Student: The target is Prefoldin subunit 5-like, from Hydroidolina: MAAVQESAANSQIQQIPLSQLSIQQLDQIKRDIEQEISVLSDSLNALKSAQQKFSDSLDNLTLISKENEGKALMVPITSSMYIPGIMDTSEKVLVDIGTGYYAEKSVDEAKKYFRRKIEFVAKQIDKVHPALSEKSKIRNALIEELSSKVSQHMAQQAPKNPVVKPVK

The starting nanobody is: EVQLVESGGGVVQPGGSLRLSCVASRIISRTSVMAWYRQTPGNQRDWLATIYGRSDTEYADSVKGRFTVSRDNAKNTVYLQMNSLRPEDTALYYCRDNSNGYWGQGTLVTVSS

In silico complex, binder last:
Amino acid sequence: MAAVQESAANSQIQQIPLSQLSIQQLDQIKRDIEQEISVLSDSLNALKSAQQKFSDSLDNLTLISKENEGKALMVPITSSMYIPGIMDTSEKVLVDIGTGYYAEKSVDEAKKYFRRKIEFVAKQIDKVHPALSEKSKIRNALIEELSSKVSQHMAQQAPKNPVVKPVK
Amino acid sequence: EVQLVESGGGVVQPGGSLRLSCVASRIISRTSVMAWYRQTPGNQRDWLATIYGRSDTEYADSVKGRFTVSRDNAKNTVYLQMNSLRPEDTALYYCRDNSNGYWGQGTLVTVSS
Repeated sequence: MAAVQESAANSQIQQIPLSQLSIQQLDQIKRDIEQEISVLSDSLNALKSAQQKFSDSLDNLTLISKENEGKALMVPITSSMYIPGIMDTSEKVLVDIGTGYYAEKSVDEAKKYFRRKIEFVAKQIDKVHPALSEKSKIRNALIEELSSKVSQHMAQQAPKNPVVKPVK
Repeated sequence: EVQLVESGGGVVQPGGSLRLSCVASRIISRTSVMAWYRQTPGNQRDWLATIYGRSDTEYADSVKGRFTVSRDNAKNTVYLQMNSLRPEDTALYYCRDNSNGYWGQGTLVTVSS
């Protein structure tokens, strides 16, 4: 990435230096990158939330399989998994597989399923973090250049003031 | 960002025990997935153990029965208890926050007479 290959704002060449872009162009690119950052941030939060639910399911599988044997209760294990009726801890559970369908699994198979889902989510989180970091760096560079150009533009006007546009 | 600091490494004789600690600089969620790895020179890091949630654990076959991972969320710490150590357990041991992709700096364990 370096000074020659930045994001969409500099996705060309050697890329046009930010200093050559107008205030209007810089502002539009900043808004675009902020939208991309928002999407990535939302994705990261959704991934972390999903991982937490899978971890909760693992915790509850151990508790349900041993402590609730023989009880006639509808026990919520997670927001996505319930055990109906009298619990036989050596038998099967229904696992929400994320598409509106449930799969019948043994307790051991269910634990393996949730461990694998947790690992998959962790790998996706690893992909999102670098992308978010890179776009945040680009956003900061755009803000800095925009502030510089606004200050320069205001210095070129008649003396003064204020406040038609934010200065830094 | 979370910094992870491992400690507890050292020199131990074969058959000995060590307990490694991994302290996070900020409170880690009790649902965070934490793992231990080790690395010998010239090799990739080898996964050893993972703790999911409060107490669900998984171990590599090479350490199953000898190593135990645990956590104390009140102390913001994850532990690796290593028993029956062998010379081939000599390595740099790393803690990892798998939920966020952070690595510690590592702590050296040397098993030799």

Tutor: All structures and binding effects discussed here are predicted by computation rather than measured in a laboratory.

Student: Numbering each chain sequentially, what does the first step, T57Q in the binder's CDR2, do?

Tutor: It gives a comparable predicted binder, so the starting design remains the parent. Threonine and glutamine both merely graze target Arg115. Binder Tyr52 loses its hydrogen bond to target Glu119, and binder Arg54 its packing against target Asp59, at no apparent cost.

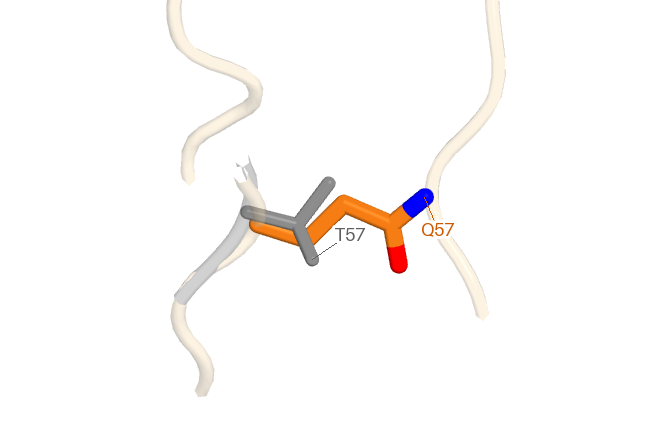
T57Q is shown with the old side chain gray and the new orange; target residues, otherwise blue, are too distant to appear. Only one of the repeated predictions is pictured each time, with dashes for its possible hydrogen bonds; the text follows the consensus of the predictions, so the two can differ.

Student: What about D56Q, next door?

Tutor: That is a poorer predicted binder, and is dropped. Binder Asp56 rests against target Leu58 and forms salt bridges with Lys111 and Arg115. The glutamine variant cannot be placed reliably, but losing a negative charge beside those basic residues is a plausible cause.

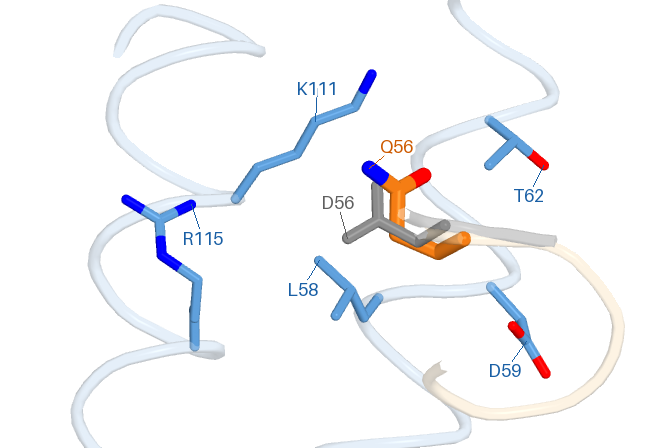
D56Q is shown with target Leu58, Lys111 and Arg115.

Student: And reversing a CDR2 charge with R54E?

Tutor: Predicted binding is about the same, and the parent stays. Glutamate keeps the backbone hydrogen bond to target Asp59 but loses arginine's salt bridge and packing there. Binder Asp56 also loses its bridge to target Lys111, so both bridges seem dispensable.

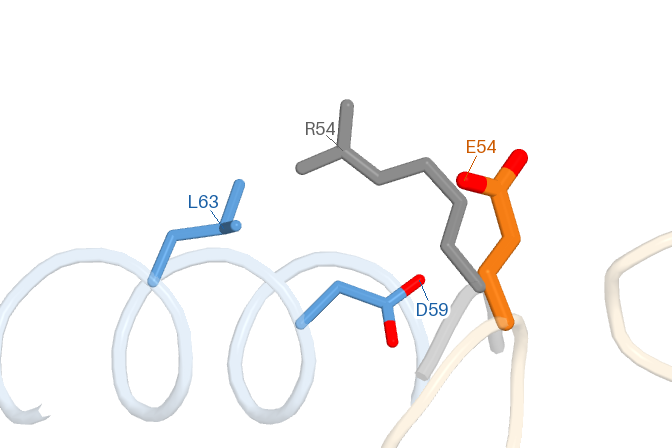
R54E appears beside target Asp59 and Leu63.

Student: What happens with R96K in CDR3?

Tutor: It is a much better predicted binder and becomes the parent. Lysine preserves the salt bridge to target Asp126, while binder Asn98, Asn100 and Tyr102 gain packing against target Ala122, Lys48 and His129, respectively. Perhaps the smaller charged group lets the loop settle closer.

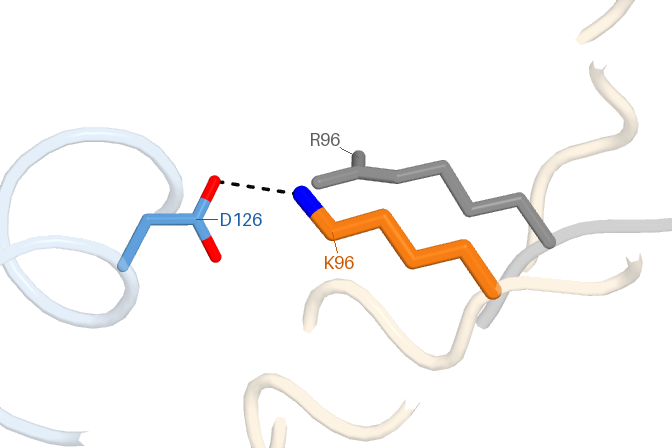
R96K is drawn with target Asp126.

Student: How about G53H and D56V in CDR2, with N100R in CDR3?

Tutor: This much poorer predicted binder is discarded. In the parent, Gly53 skims target Asp59, Asp56 pairs with target Arg115, and Asn100 hydrogen-bonds to target Lys48. Crowding, a lost salt bridge or repulsion between positive charges could each contribute, but the variant has no dependable placement to inspect.

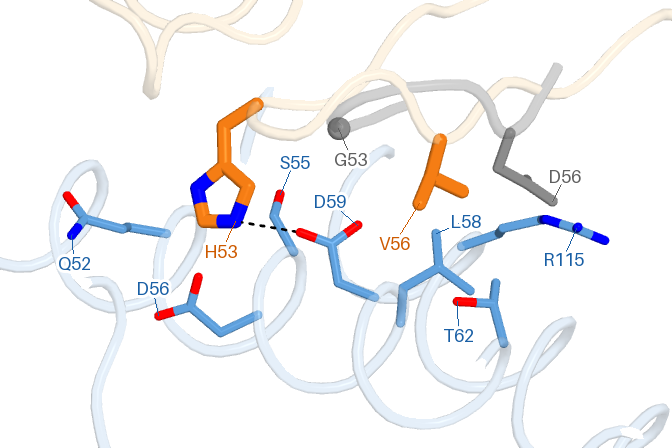
D56V and G53H are shown with target Leu58, Asp59 and Arg115.

Student: And Y52F, D56S and T57A, all in CDR2?

Tutor: They make a poorer predicted binder, so the parent stands. Phe52 still lies against target Leu58, Arg115 and Ile118 but lacks the hydroxyl that bonded to Glu119. Ser56 offers target Arg115 a hydrogen bond instead of a salt bridge, and Ala57 makes no lasting contact. Weaker polar pairing may be responsible, although binder Asn100 gains a backbone hydrogen bond to target His129.

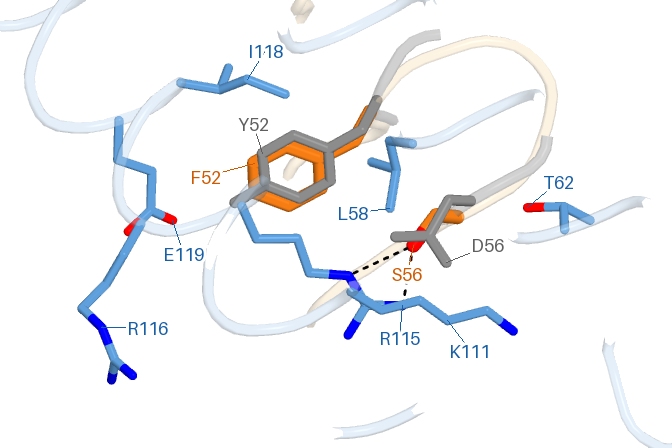
Y52F and D56S appear with target Leu58, Arg115, Ile118 and Glu119.

Student: What does G101D do in CDR3?

Tutor: It yields a much poorer predicted binder and is not kept. Binder Gly101 lightly touches target Ile125, Asp126 and His129. The variant's position is uncertain, but aspartate would probably bring its negative charge unfavorably close to Asp126.

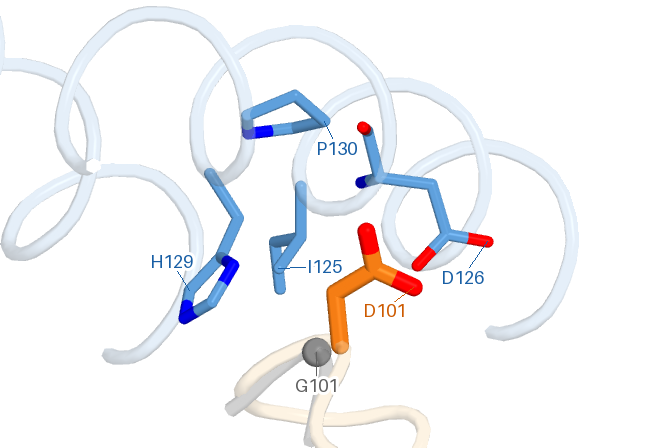
G101D, overlaid on the parent's pose, is shown with target Ile125, Asp126 and H​is129.

Student: What of S29D in CDR1, with Y52S and R54Y in CDR2?

Tutor: The result is a much poorer predicted binder, also set aside. The parent's Ser29 hydrogen-bonds to target Gln52, its Tyr52 covers target Leu58 and Ile118, and its Arg54 pairs with target Asp59. Removing the ring at 52 may be costly, but without a trustworthy pose or separate substitutions, that remains a guess.

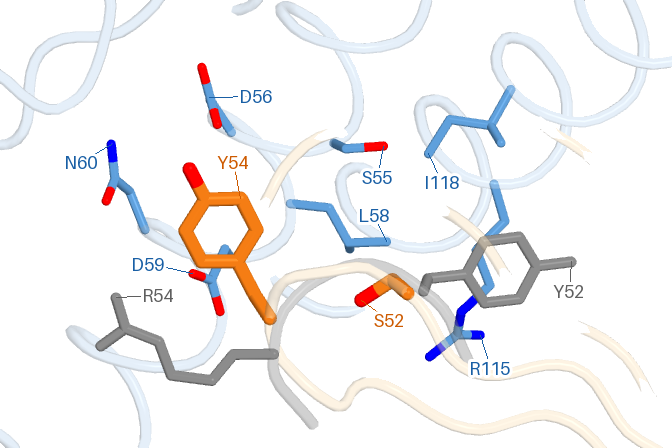
Y52S and R54Y, overlaid on the parent's pose, appear with target Leu58, Asp59 and Ile118.

Student: How does V33N in CDR1 fare?

Tutor: It is a better predicted binder and the new parent. Like valine, asparagine sits against target Ile118, but its amide adds hydrogen bonds to Gln51 and Ser55. It seems to suit a spot where nonpolar and polar surfaces meet.

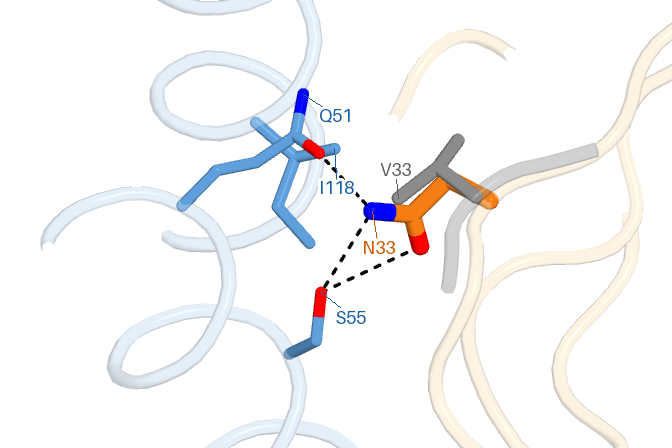
V33N is drawn with target Gln51, Ser55 and Ile118.

Student: And N33F at the same position?

Tutor: Phenylalanine makes a much poorer predicted binder, so Asn33 stays. The ring contacts target Gln51, Ser55 and Ile118 without the hydrogen bonds, and binder Thr31 gains packing against target Gln52. Valine lacked those bonds too, so bulk probably adds to the penalty.

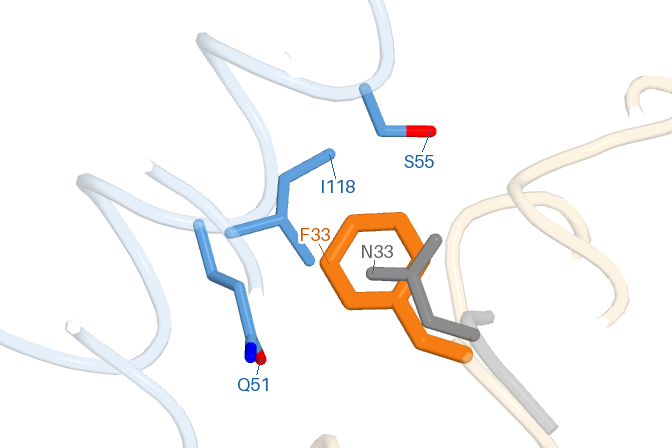
N33F is shown with target Gln51, Ser55 and Ile118.

Student: What about Y102F in CDR3?

Tutor: It is an equivalent predicted binder, leaving the parent unchanged. Either ring leans on target His129, suggesting that the hydroxyl contributes little.

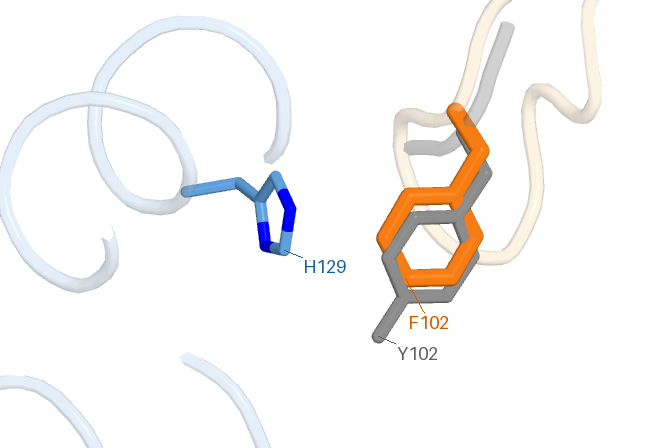
Y102F appears beside target His129.

Student: How does a step combining N33I, E58D and N100S, across all three loops, turn out?

Tutor: It produces a much poorer predicted binder and is dropped. Ile33 keeps contact with target Ile118 but cannot hydrogen-bond as asparagine does. The shorter Asp58 touches target Arg115 but loses the salt bridge to Arg116, and Ser100 lets go of target Lys48. Binder Asn98 also loses its backbone bond to target Gln51. Any of these losses could matter.

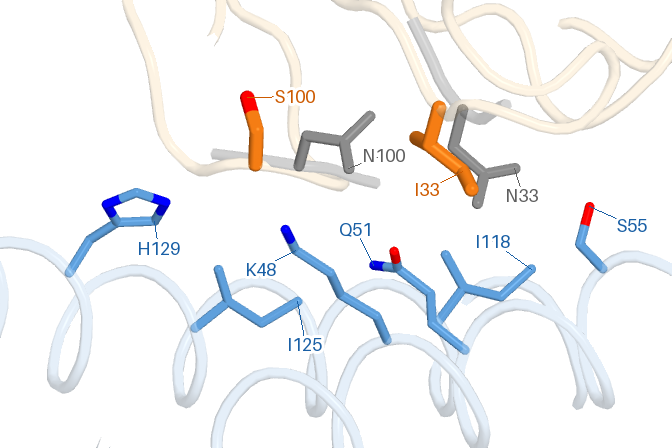
N33I and N100S are drawn with target Lys48, Gln51, Ser55 and Ile118.

Student: And N100D alone?

Tutor: It is neither a better nor a poorer predicted binder, so Asn100 remains. The hydrogen bond to target Lys48 becomes a salt bridge, while the backbone bond to His129 persists. The cost of stripping water from the charges may offset their attraction.

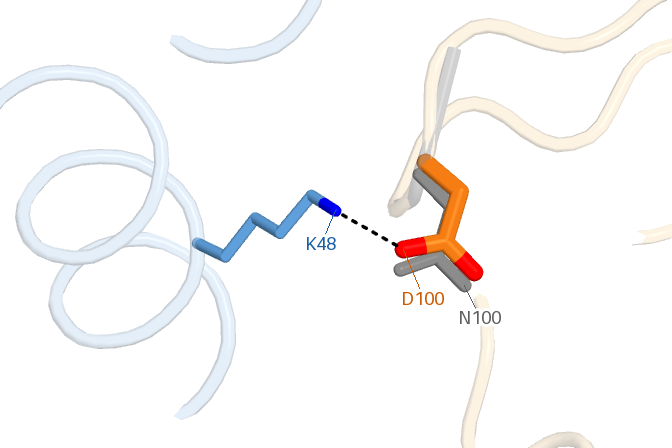
N100D is shown with target Lys48.

Student: What follows from E58I in CDR2, with S99V and Y102P in CDR3?

Tutor: A much poorer predicted binder, which is discarded. Ile58 gives up the salt bridge to target Arg116, Val99 the hydrogen bond to target Gln51, and Pro102 the packing against target His129. The nanobody shifts, also losing its Asn33 hydrogen bonds and Lys96 salt bridge. Proline may distort the loop, though its effect is not isolated.

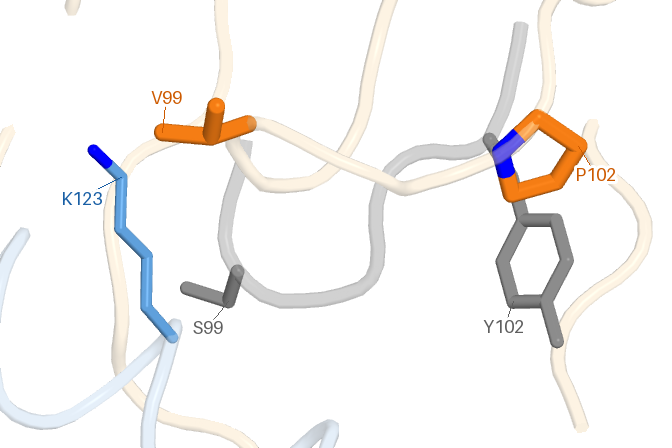
S99V and Y102P appear near target Lys123, with the parent overlaid on the new pose.

Student: What about S32Y and N33V in CDR1, with N98G in CDR3?

Tutor: Together they give a better predicted binder, which becomes the parent. Ser32 had no stable contact, whereas Tyr32 lies across target Gln51, Gln52 and Ser55 and hydrogen-bonds to Gln52. Val33 forfeits asparagine's hydrogen bonds but still meets target Ile118. Gly98 keeps the backbone bond to target Gln51 while losing contact with Ala122, and binder Glu58 gains a salt bridge to target Arg115. The tyrosine may outweigh the losses, but the credit belongs to the combination.

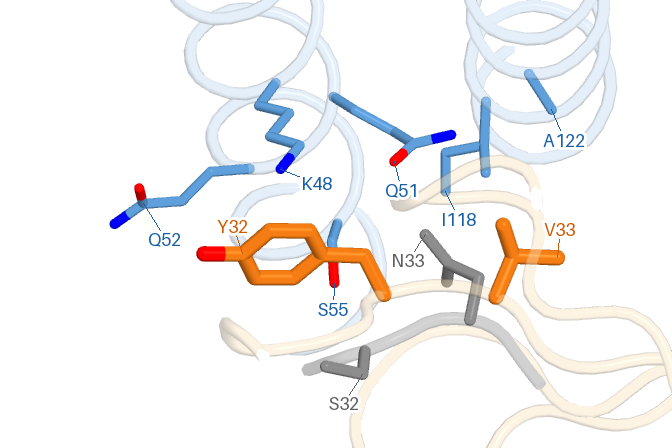
N33V and S32Y are shown with target Gln51, Gln52, Ser55 and Ile118.

Student: And G101N in CDR3?

Tutor: That is a similar predicted binder, so glycine stays. Asparagine presses against target Asp126 and His129, which glycine only brushed, while binder Tyr102 loses its His129 contact. This tolerance suggests that aspartate's problem was charge more than size, although the parents differ.

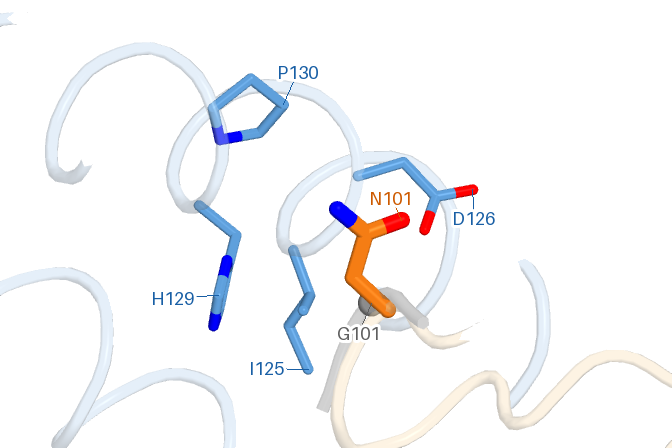
G101N is drawn with target Ile125, Asp126 and His129.

Student: Which design comes out best overall?

Tutor: The one carrying S32Y, R96K and N98G, with position 33 back to valine. It is a much better predicted binder than the start, with moderate confidence in its modelled interface: EVQLVESGGGVVQPGGSLRLSCVASRIISRTYVMAWYRQTPGNQRDWLATIYGRSDTEYADSVKGRFTVSRDNAKNTVYLQMNSLRPEDTALYYCKDGSNGYWGQGTLVTVSS

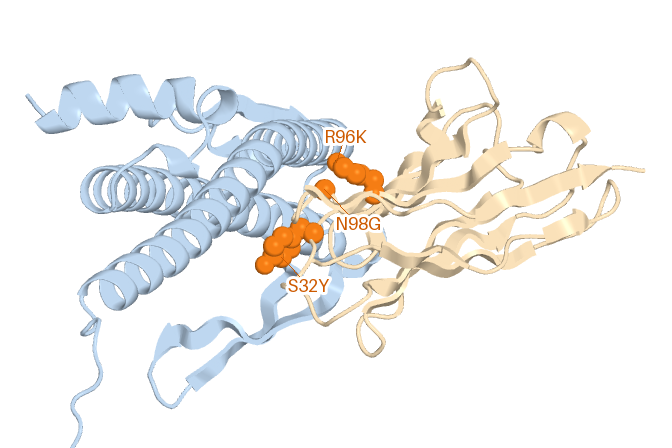
The final complex shows the target in pale blue and the binder in pale orange, with side chains changed from the start as orange spheres.

Student: So what does this target want from a binder?

Tutor: Against these helices, the predictions favor a CDR2 with tyrosine at 52, covering target Leu58 and Ile118, and acidic residues at 56 and 58 facing target Arg115 and Arg116. In CDR3 they favor lysine at 96 for target Asp126, polar residues at 99 and 100 for target Gln51 and Lys48, and an aromatic ring at 102 beside target His129. In CDR1 they favor a compact residue at 33: asparagine, or valine accompanied by Tyr32 and Gly98. They disfavor a bulky ring at 33, a negative charge at 101, and removing the charge at 56.